# Sequence changes in a minibinder against an ECF sigma factor

The target was an RNA polymerase sigma-70 factor (ECF subfamily) from Bacteroidota.

Target sequence: MDQDIDILIALCCKNDKKAQQALYNKYASTMFAVCMRYCHSRQDAQDAFQDGFIKVFQHIQSHKRSESIEGWIRRIMVNTCIDKHRKENWIVTDTVEHQYNAQTLNHVTKEDSPVTLPTNEKLIELIQQLPKQYRTVFNMYVLEEYTHQEIANQLQISVSTSKSNLYRARKWLQNAIADENILNNK

Starting binder sequence: WTLEEMLNLSDEEMIRFLLSSAYPDNLEFMVEFIFGGIEDPEEVFRRKEAAQREAGERRRRERRQ

Structure prediction before any mutation:
């Protein structure tokens, strides 16, 4: 176990500026990348990142040694991102869901995707291009393992909206990959 | 990395940065979720939850120790 990190946390609790800089330097790259997962622009990610680290140092005394400092910081960053976007457009929900059924799926879809999967880089690129509503639910459900009820509570949307946004995120990604594979097979 | 340096990455460099820094080690599950051929997204998670129930008890017990 990394005893140096425990010493660093203790000094941060005493507002030691060198310790604060060291903790920041240790996690800054990772946490900025986390903010980029949830934010649609680098400016929004920058704002959430800076606000999140302010909260980290304001509340570091509350960190318990039984939990990972990285996980604790990550939670603050994720919550900061979600709070900044909570009022944004989560409204399109039940209308889309109840009209999505077989009629939409019966139109020409590129369901017959080639066996070639995207590179990891291409997948990340496409996830970053998801509409905000879909990307947030996708991240929370698939990557952070929130239940639909937890997502509904956190984002102040219905469970039905959470499910619809997840379904559409998945479909969007499937279609985007199918289009890419057709273009690359020339 | 300074914040300014991260903000100035090219789009391609940003994607590589995100891949190495923020996406979980379980990219394999994410690919399976999106492309694994199960049409109902909730079915994918029901299968994951069943598997995690067995492995998760082991994982949670290990974390308690």

All structures, and all judgments of whether a change strengthened, weakened or maintained binding, were computed rather than measured.

## Step 1: p.Met6Phe

The starting binder served as the first template. Its Met6, in helix 1, lay against target Ser29 and Phe32. In mutant p.Met6Phe, predicted binding was diminished. The complex could not be modelled reliably, so the new contacts were unknown, though a rigid ring may have fitted less easily than flexible methionine. Met6 stayed.

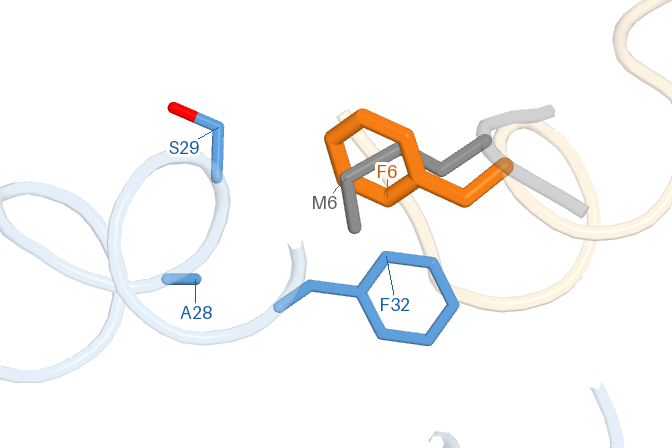
The p.Met6Phe site, with the old side chain in gray, the new one in orange, and target Ala28, Ser29 and Phe32 in blue. Here and below, any dashes link polar atoms that lie close in one sampled model; the text counts only contacts that most of the models share.

## Step 2: p.Phe33Val and p.Glu42Met

Binder Phe33, in helix 3, touched target Phe138, Val142, Leu166 and Arg170, while Glu42, in helix 4, formed a salt bridge with target Lys163. Relative to the template, p.Phe33Val with p.Glu42Met made the predicted interaction weaker. No dependable binding arrangement emerged. Losing aromatic bulk, the charge pair or both could have been responsible, and neither change was kept.

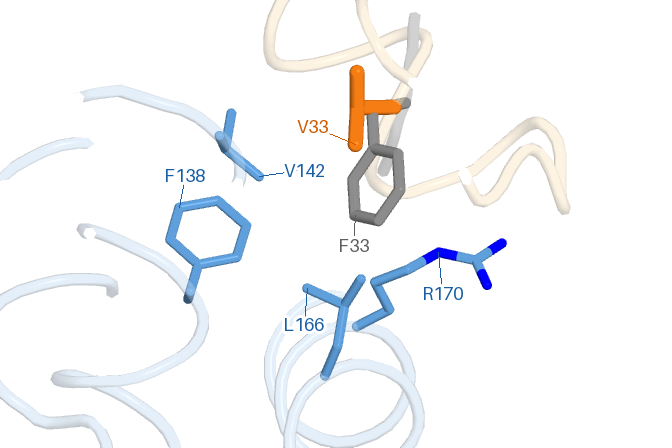
The p.Phe33Val site with target Phe138, Val142, Leu166 and Arg170.

## Step 3: p.Tyr23Asp

Tyr23, in a binder loop, rested on target Arg37, Ile124 and Leu143. The change p.Tyr23Asp was predicted to make a tighter binder, which became the template.

Asp23 gave up those contacts and sat near the like-charged target Glu145, so its own surroundings did not explain the gain. The benefit may have been indirect: binder Asn26 gained a hydrogen bond to target Glu145, and binder Leu18 reached target Arg37.

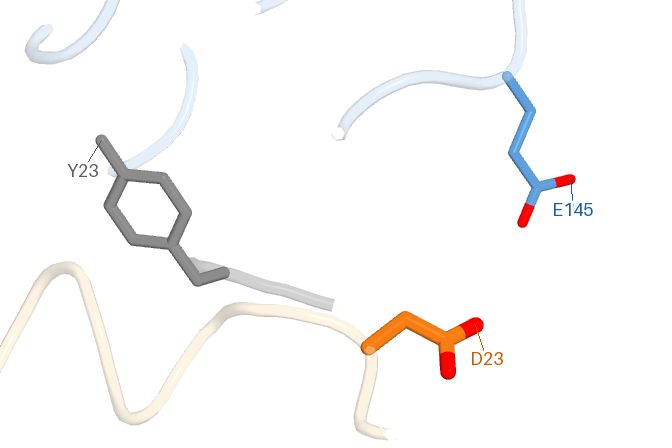
The p.Tyr23Asp site beside target Glu145, with the old binder superimposed on the new pose.

## Step 4: p.Leu19Arg

Leu19, in binder helix 2, contacted target Asn120, Glu121 and Ile124. When p.Leu19Arg was introduced into the template, computed binding held steady. Arg19 still met target Asn120 and Glu121 but lost Ile124. Its long carbon stem probably replaced part of the leucine surface, although no salt bridge appeared. The template kept Leu19.

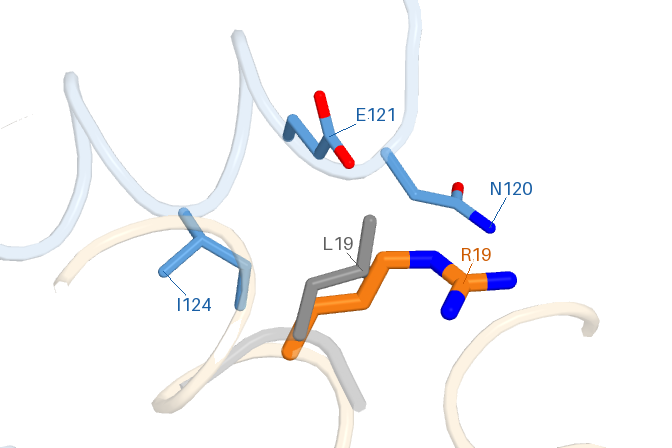
The p.Leu19Arg site with target Asn120, Glu121 and Ile124.

## Step 5: p.Met14Leu and p.Phe17Gln

In binder helix 2, Met14 touched target Met36 and Arg42, and Phe17 covered target Ser29, Phe32 and Ala33. In the mutant carrying p.Met14Leu and p.Phe17Gln, predicted binding was preserved.

Leu14 retained only target Met36, and Gln17 merely grazed target Ala33. A new backbone hydrogen bond from binder Ser21 to target Arg74 may have compensated, or the lost packing may have mattered little. The pair was not adopted.

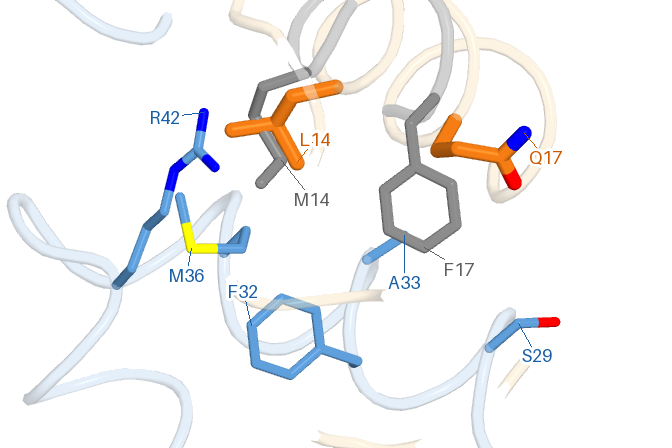
The p.Met14Leu and p.Phe17Gln sites with target Ser29, Phe32, Ala33, Met36 and Arg42.

## Step 6: p.Leu7Ala and p.Ile34Leu

Binder Leu7, in helix 1, lay against target Phe32, Arg42 and Gln46, and Ile34, in helix 3, against target Phe138 and Leu173. Relative to the template, p.Leu7Ala with p.Ile34Leu made the modelled interaction neither stronger nor weaker.

Ala7 lost its side-chain contacts, whereas Leu34 added target Leu123 and Arg170. Their backbone hydrogen bonds, to target Arg42 and Gln174 respectively, survived. Loss and gain may have cancelled, and the template stood.

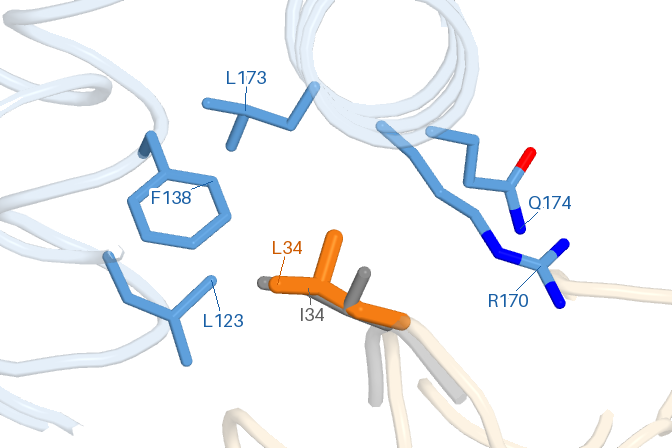
The p.Ile34Leu site with target Leu123, Phe138, Arg170, Leu173 and Gln174.

## Step 7: p.Phe45Leu and p.Lys48Arg

In binder helix 4, Phe45 contacted target Tyr141, His148, Lys163 and Leu166, and Lys48 leaned on the same tyrosine. Together, p.Phe45Leu and p.Lys48Arg were predicted to make the binder neither tighter nor looser.

The smaller Leu45 reached only target Tyr141, while Arg48 added a hydrogen bond to the backbone of target Val142. A polar gain possibly offset a packing loss. The template was unchanged.

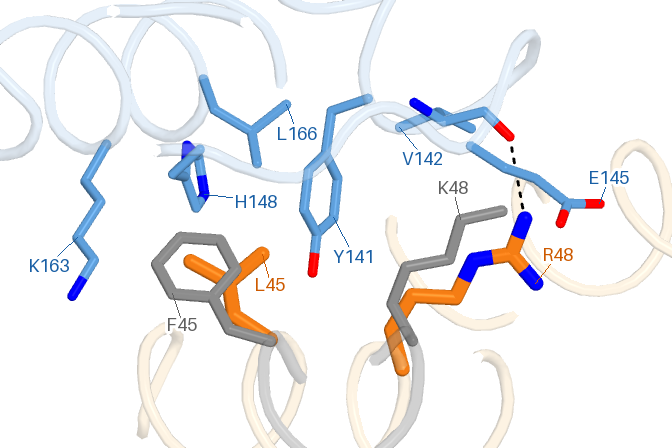
The p.Phe45Leu and p.Lys48Arg sites with target Tyr141, Val142, Glu145, His148, Lys163 and Leu166.

## Step 8: p.Asn26Lys

Asn26, in binder helix 3, hydrogen-bonded to target Glu145 and the backbone of target Leu143. When p.Asn26Lys was introduced, predicted binding stayed level.

Lys26 touched both residues but lost the bond to Glu145. Meanwhile, binder Asp23 no longer sat close to that glutamate, so reduced repulsion may have balanced the loss. Asn26 remained.

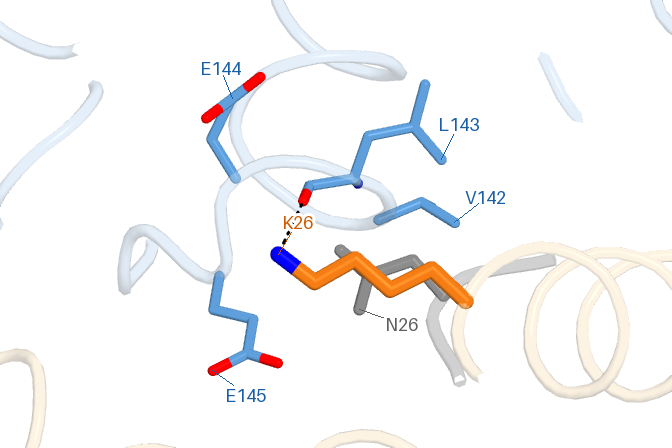
The p.Asn26Lys site with target Val142, Leu143, Glu144 and Glu145.

## Step 9: p.Met30Leu

Met30, in binder helix 3, nestled among target Leu123, Phe138 and Val142. Mutant p.Met30Leu showed diminished binding in the prediction and was set aside.

Leu30 kept these partners and added target Leu143, so its contacts alone did not explain the decline. Branched leucine may have shifted the binder's seating, since binder Leu3 lost target Gln46 and binder Leu18 lost target Arg37.

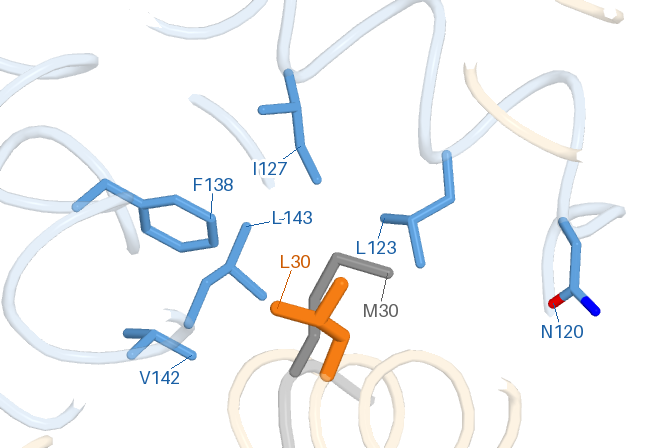
The p.Met30Leu site with target Asn120, Leu123, Ile127, Phe138, Val142 and Leu143.

## Step 10: p.Lys48Arg

Binder Lys48, which rested on target Tyr141, was now changed alone. Relative to the template, p.Lys48Arg made the predicted interaction stronger, and it was carried forward.

Arg48 hydrogen-bonded to the backbones of target Tyr141 and Val142, probably because its broad guanidinium group could span neighboring carbonyls. This result suggested that p.Phe45Leu had masked the benefit in step 7.

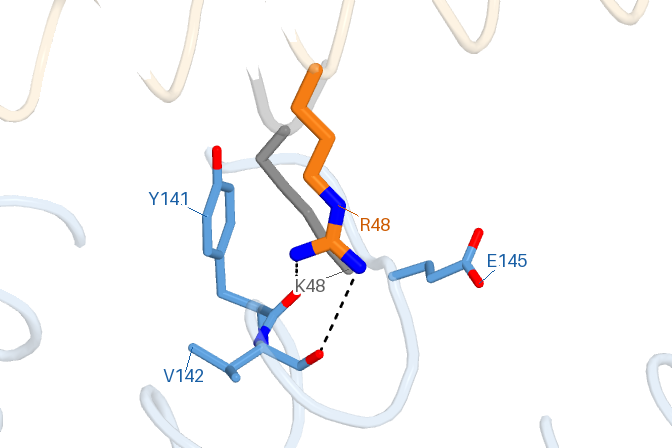
The p.Lys48Arg site with target Tyr141, Val142 and Glu145.

## Step 11: p.Leu7Lys and p.Phe45Tyr

Binder Leu7 touched target Phe32, Arg42 and Gln46, and binder Phe45 touched target Tyr141, His148, Lys163 and Leu166. With p.Leu7Lys and p.Phe45Tyr, the binder was expected to be neither tighter nor looser than the template.

Lys7 kept only its backbone bond to target Arg42, while Tyr45 retained all the ring's partners. Position 45 apparently accepted either ring and, as in step 6, the Leu7 side chain seemed dispensable. Neither change was retained.

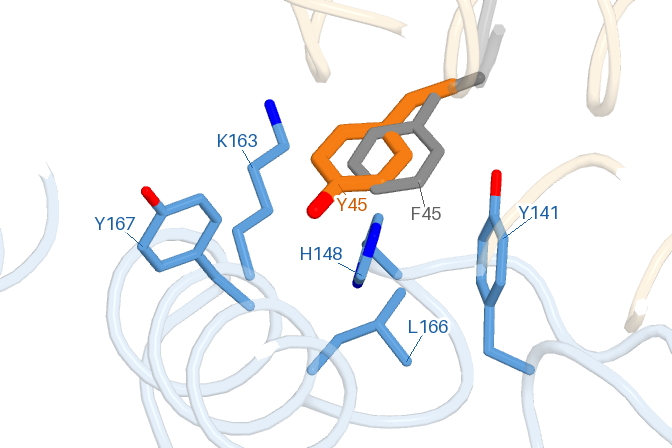
The p.Phe45Tyr site with target Tyr141, His148, Lys163, Leu166 and Tyr167.

## Step 12: p.Ala22Ile and p.Gln52Ile

Ala22, in a binder loop, scarcely reached target Leu143, and Gln52, in helix 4, only brushed target Glu145. When p.Ala22Ile and p.Gln52Ile were introduced, predicted binding improved greatly, and both entered the template.

Ile22 pressed against target Arg37, Ile124 and Leu143, the patch that binder Tyr23 had once covered. Ile52 settled against target Glu145. Turning marginal contacts into fuller packing was the likely reason, although the two contributions were not separated.

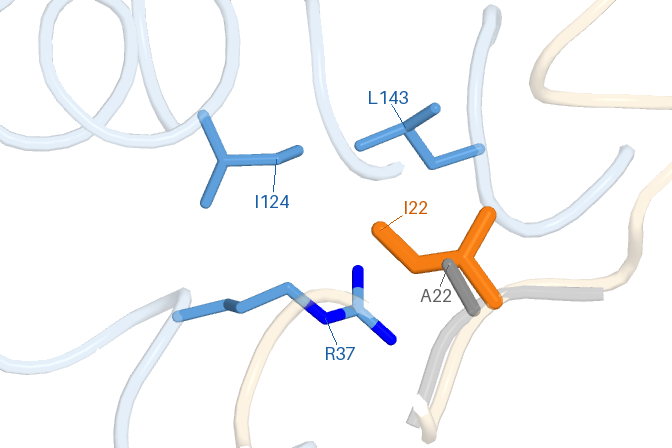
The p.Ala22Ile site with target Arg37, Ile124 and Leu143.

## Step 13: p.Met14Phe and p.Leu18Ser

In binder helix 2, Met14 contacted target Met36 and Arg42, while Leu18 spanned target Ala33, Met36, Arg37, Ile124 and Gln128. In the mutant combining p.Met14Phe and p.Leu18Ser, computed binding was preserved.

Ser18 made only glancing contacts, but Phe14 took over all of the leucine's partners. A large ring one helical turn away apparently filled the vacated space. The template stayed as it was.

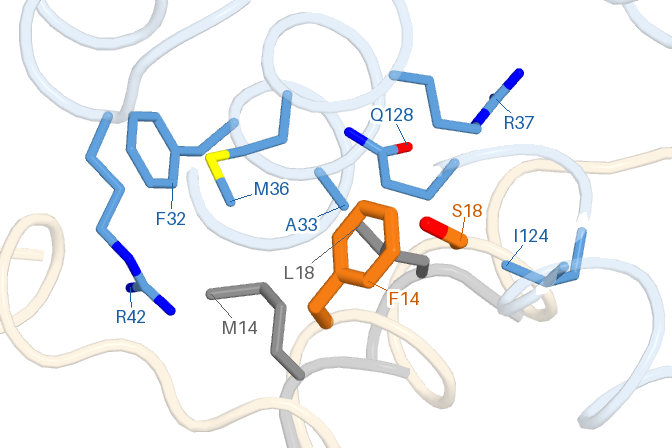
The p.Met14Phe and p.Leu18Ser sites with target Phe32, Ala33, Met36, Arg37, Arg42, Ile124 and Gln128.

## Step 14: p.Ser21His and p.Gly56Arg

Ser21, in binder helix 2, touched target Ala33 and hydrogen-bonded to target Arg37 and, through the backbone, Arg74. Gly56, in binder helix 4, had no lasting contact. Relative to the template, p.Ser21His with p.Gly56Arg made the modelled interaction stronger, and both were kept.

His21 lay against target Ser29, Thr30 and Ala33, hydrogen-bonding to Thr30. Arg56 formed a salt bridge with target Glu150 and bonded to the backbone of target Glu145. Either longer side chain, or both, could have helped by reaching new polar partners.

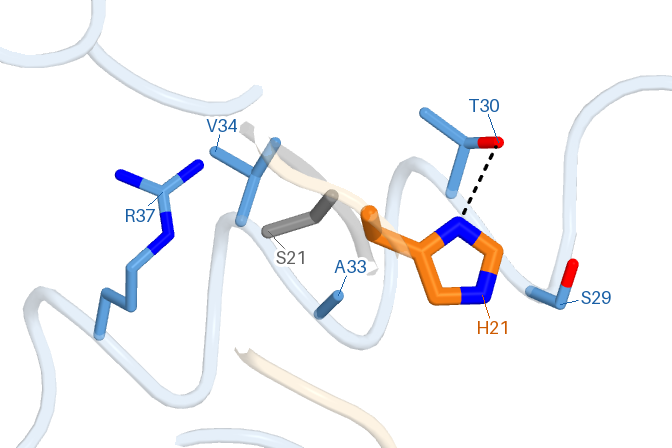
The p.Ser21His site with target Ser29, Thr30, Ala33, Val34 and Arg37.

## Step 15: p.His21Phe and p.Glu49Val

Binder His21 hydrogen-bonded to target Thr30. Glu49, in binder helix 4, touched target Thr147 and hydrogen-bonded to target Tyr141 and the His148 backbone. Together, p.His21Phe and p.Glu49Val were predicted to make a far looser binder, and they were dropped.

Phe21 kept the histidine's packing without its hydrogen bond, and Val49 made no stable contact. Removing polar groups probably caused the decline, but the share of each site was unresolved.

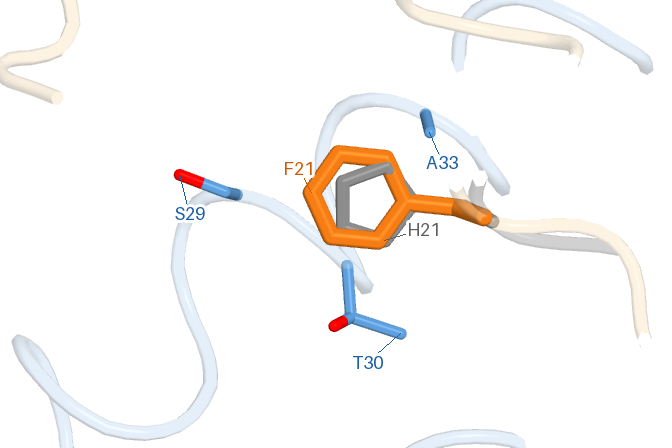
The p.His21Phe site with target Ser29, Thr30 and Ala33.

## Step 16: p.Arg48Gln

Binder Arg48 bonded to the backbones of target Tyr141 and Val142. When p.Arg48Gln was introduced into the template, predicted binding declined sharply. Gln48 still touched target Tyr141 but made neither hydrogen bond. Like lysine before it, the shorter, neutral glutamine apparently could not reproduce arginine's bonding geometry. Arg48 stayed.

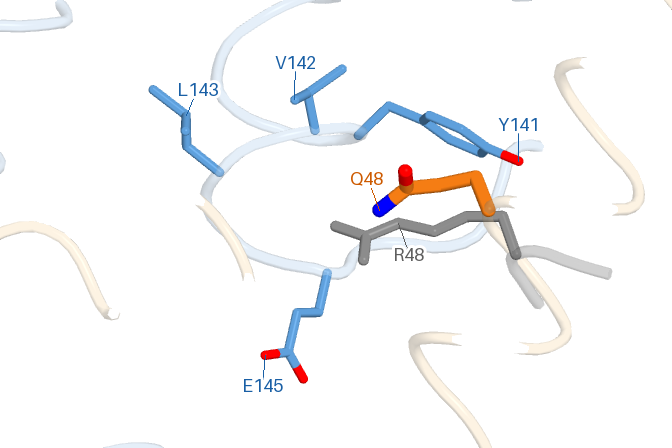
The p.Arg48Gln site with target Tyr141, Val142, Leu143 and Glu145.

## The resulting design

The best design in the series was the template from step 14, carrying p.Ser21His, p.Ala22Ile, p.Tyr23Asp, p.Lys48Arg, p.Gln52Ile and p.Gly56Arg. Its predicted binding was far better than that of the starting binder, and its interface was modelled with confidence.

Final binder sequence: WTLEEMLNLSDEEMIRFLLSHIDPDNLEFMVEFIFGGIEDPEEVFRRREAAIREARERRRRERRQ

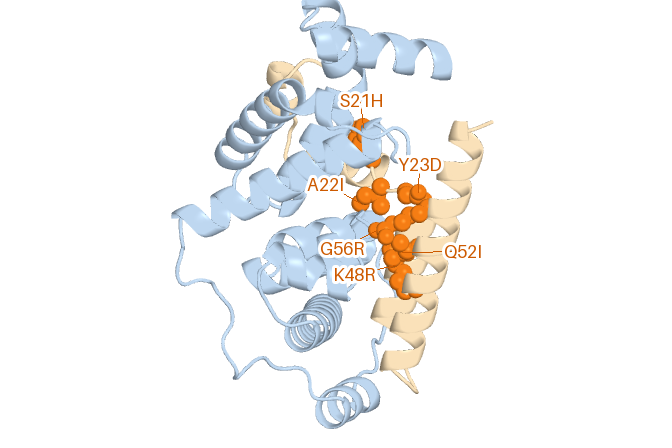
The whole final complex, with the target in pale blue, the binder in pale orange and the side chains that differ from the start as orange spheres.

## What the predictions favored

The predictions favored a hydrophobic face on binder helix 3, with Met30, Phe33 and Ile34 over the target surface around Leu123, Phe138, Leu166 and Leu173. Helix 2 seemed to need hydrophobic bulk against target Met36 and Ile124, supplied from position 14 or 18. An aromatic ring appeared to suit position 45. Isoleucines at 22 and 52 together gave the largest gain, and aspartate outranked tyrosine at 23 for unclear reasons.

Well-placed polar groups were favored around this packing. The clearest case was binder Arg48, bonded to the backbones of target Tyr141 and Val142. Paired changes also supported binder His21 near target Thr30, Glu49 near target Tyr141 and His148, and Arg56 near target Glu150. Binder positions 7, 17, 19 and 26 appeared more tolerant.

The predictions argued against phenylalanine at binder position 6, leucine at 30, and glutamine or lysine at 48. They also disfavored shrinking Phe33 while neutralizing Glu42, and replacing both His21 and Glu49 with nonpolar residues.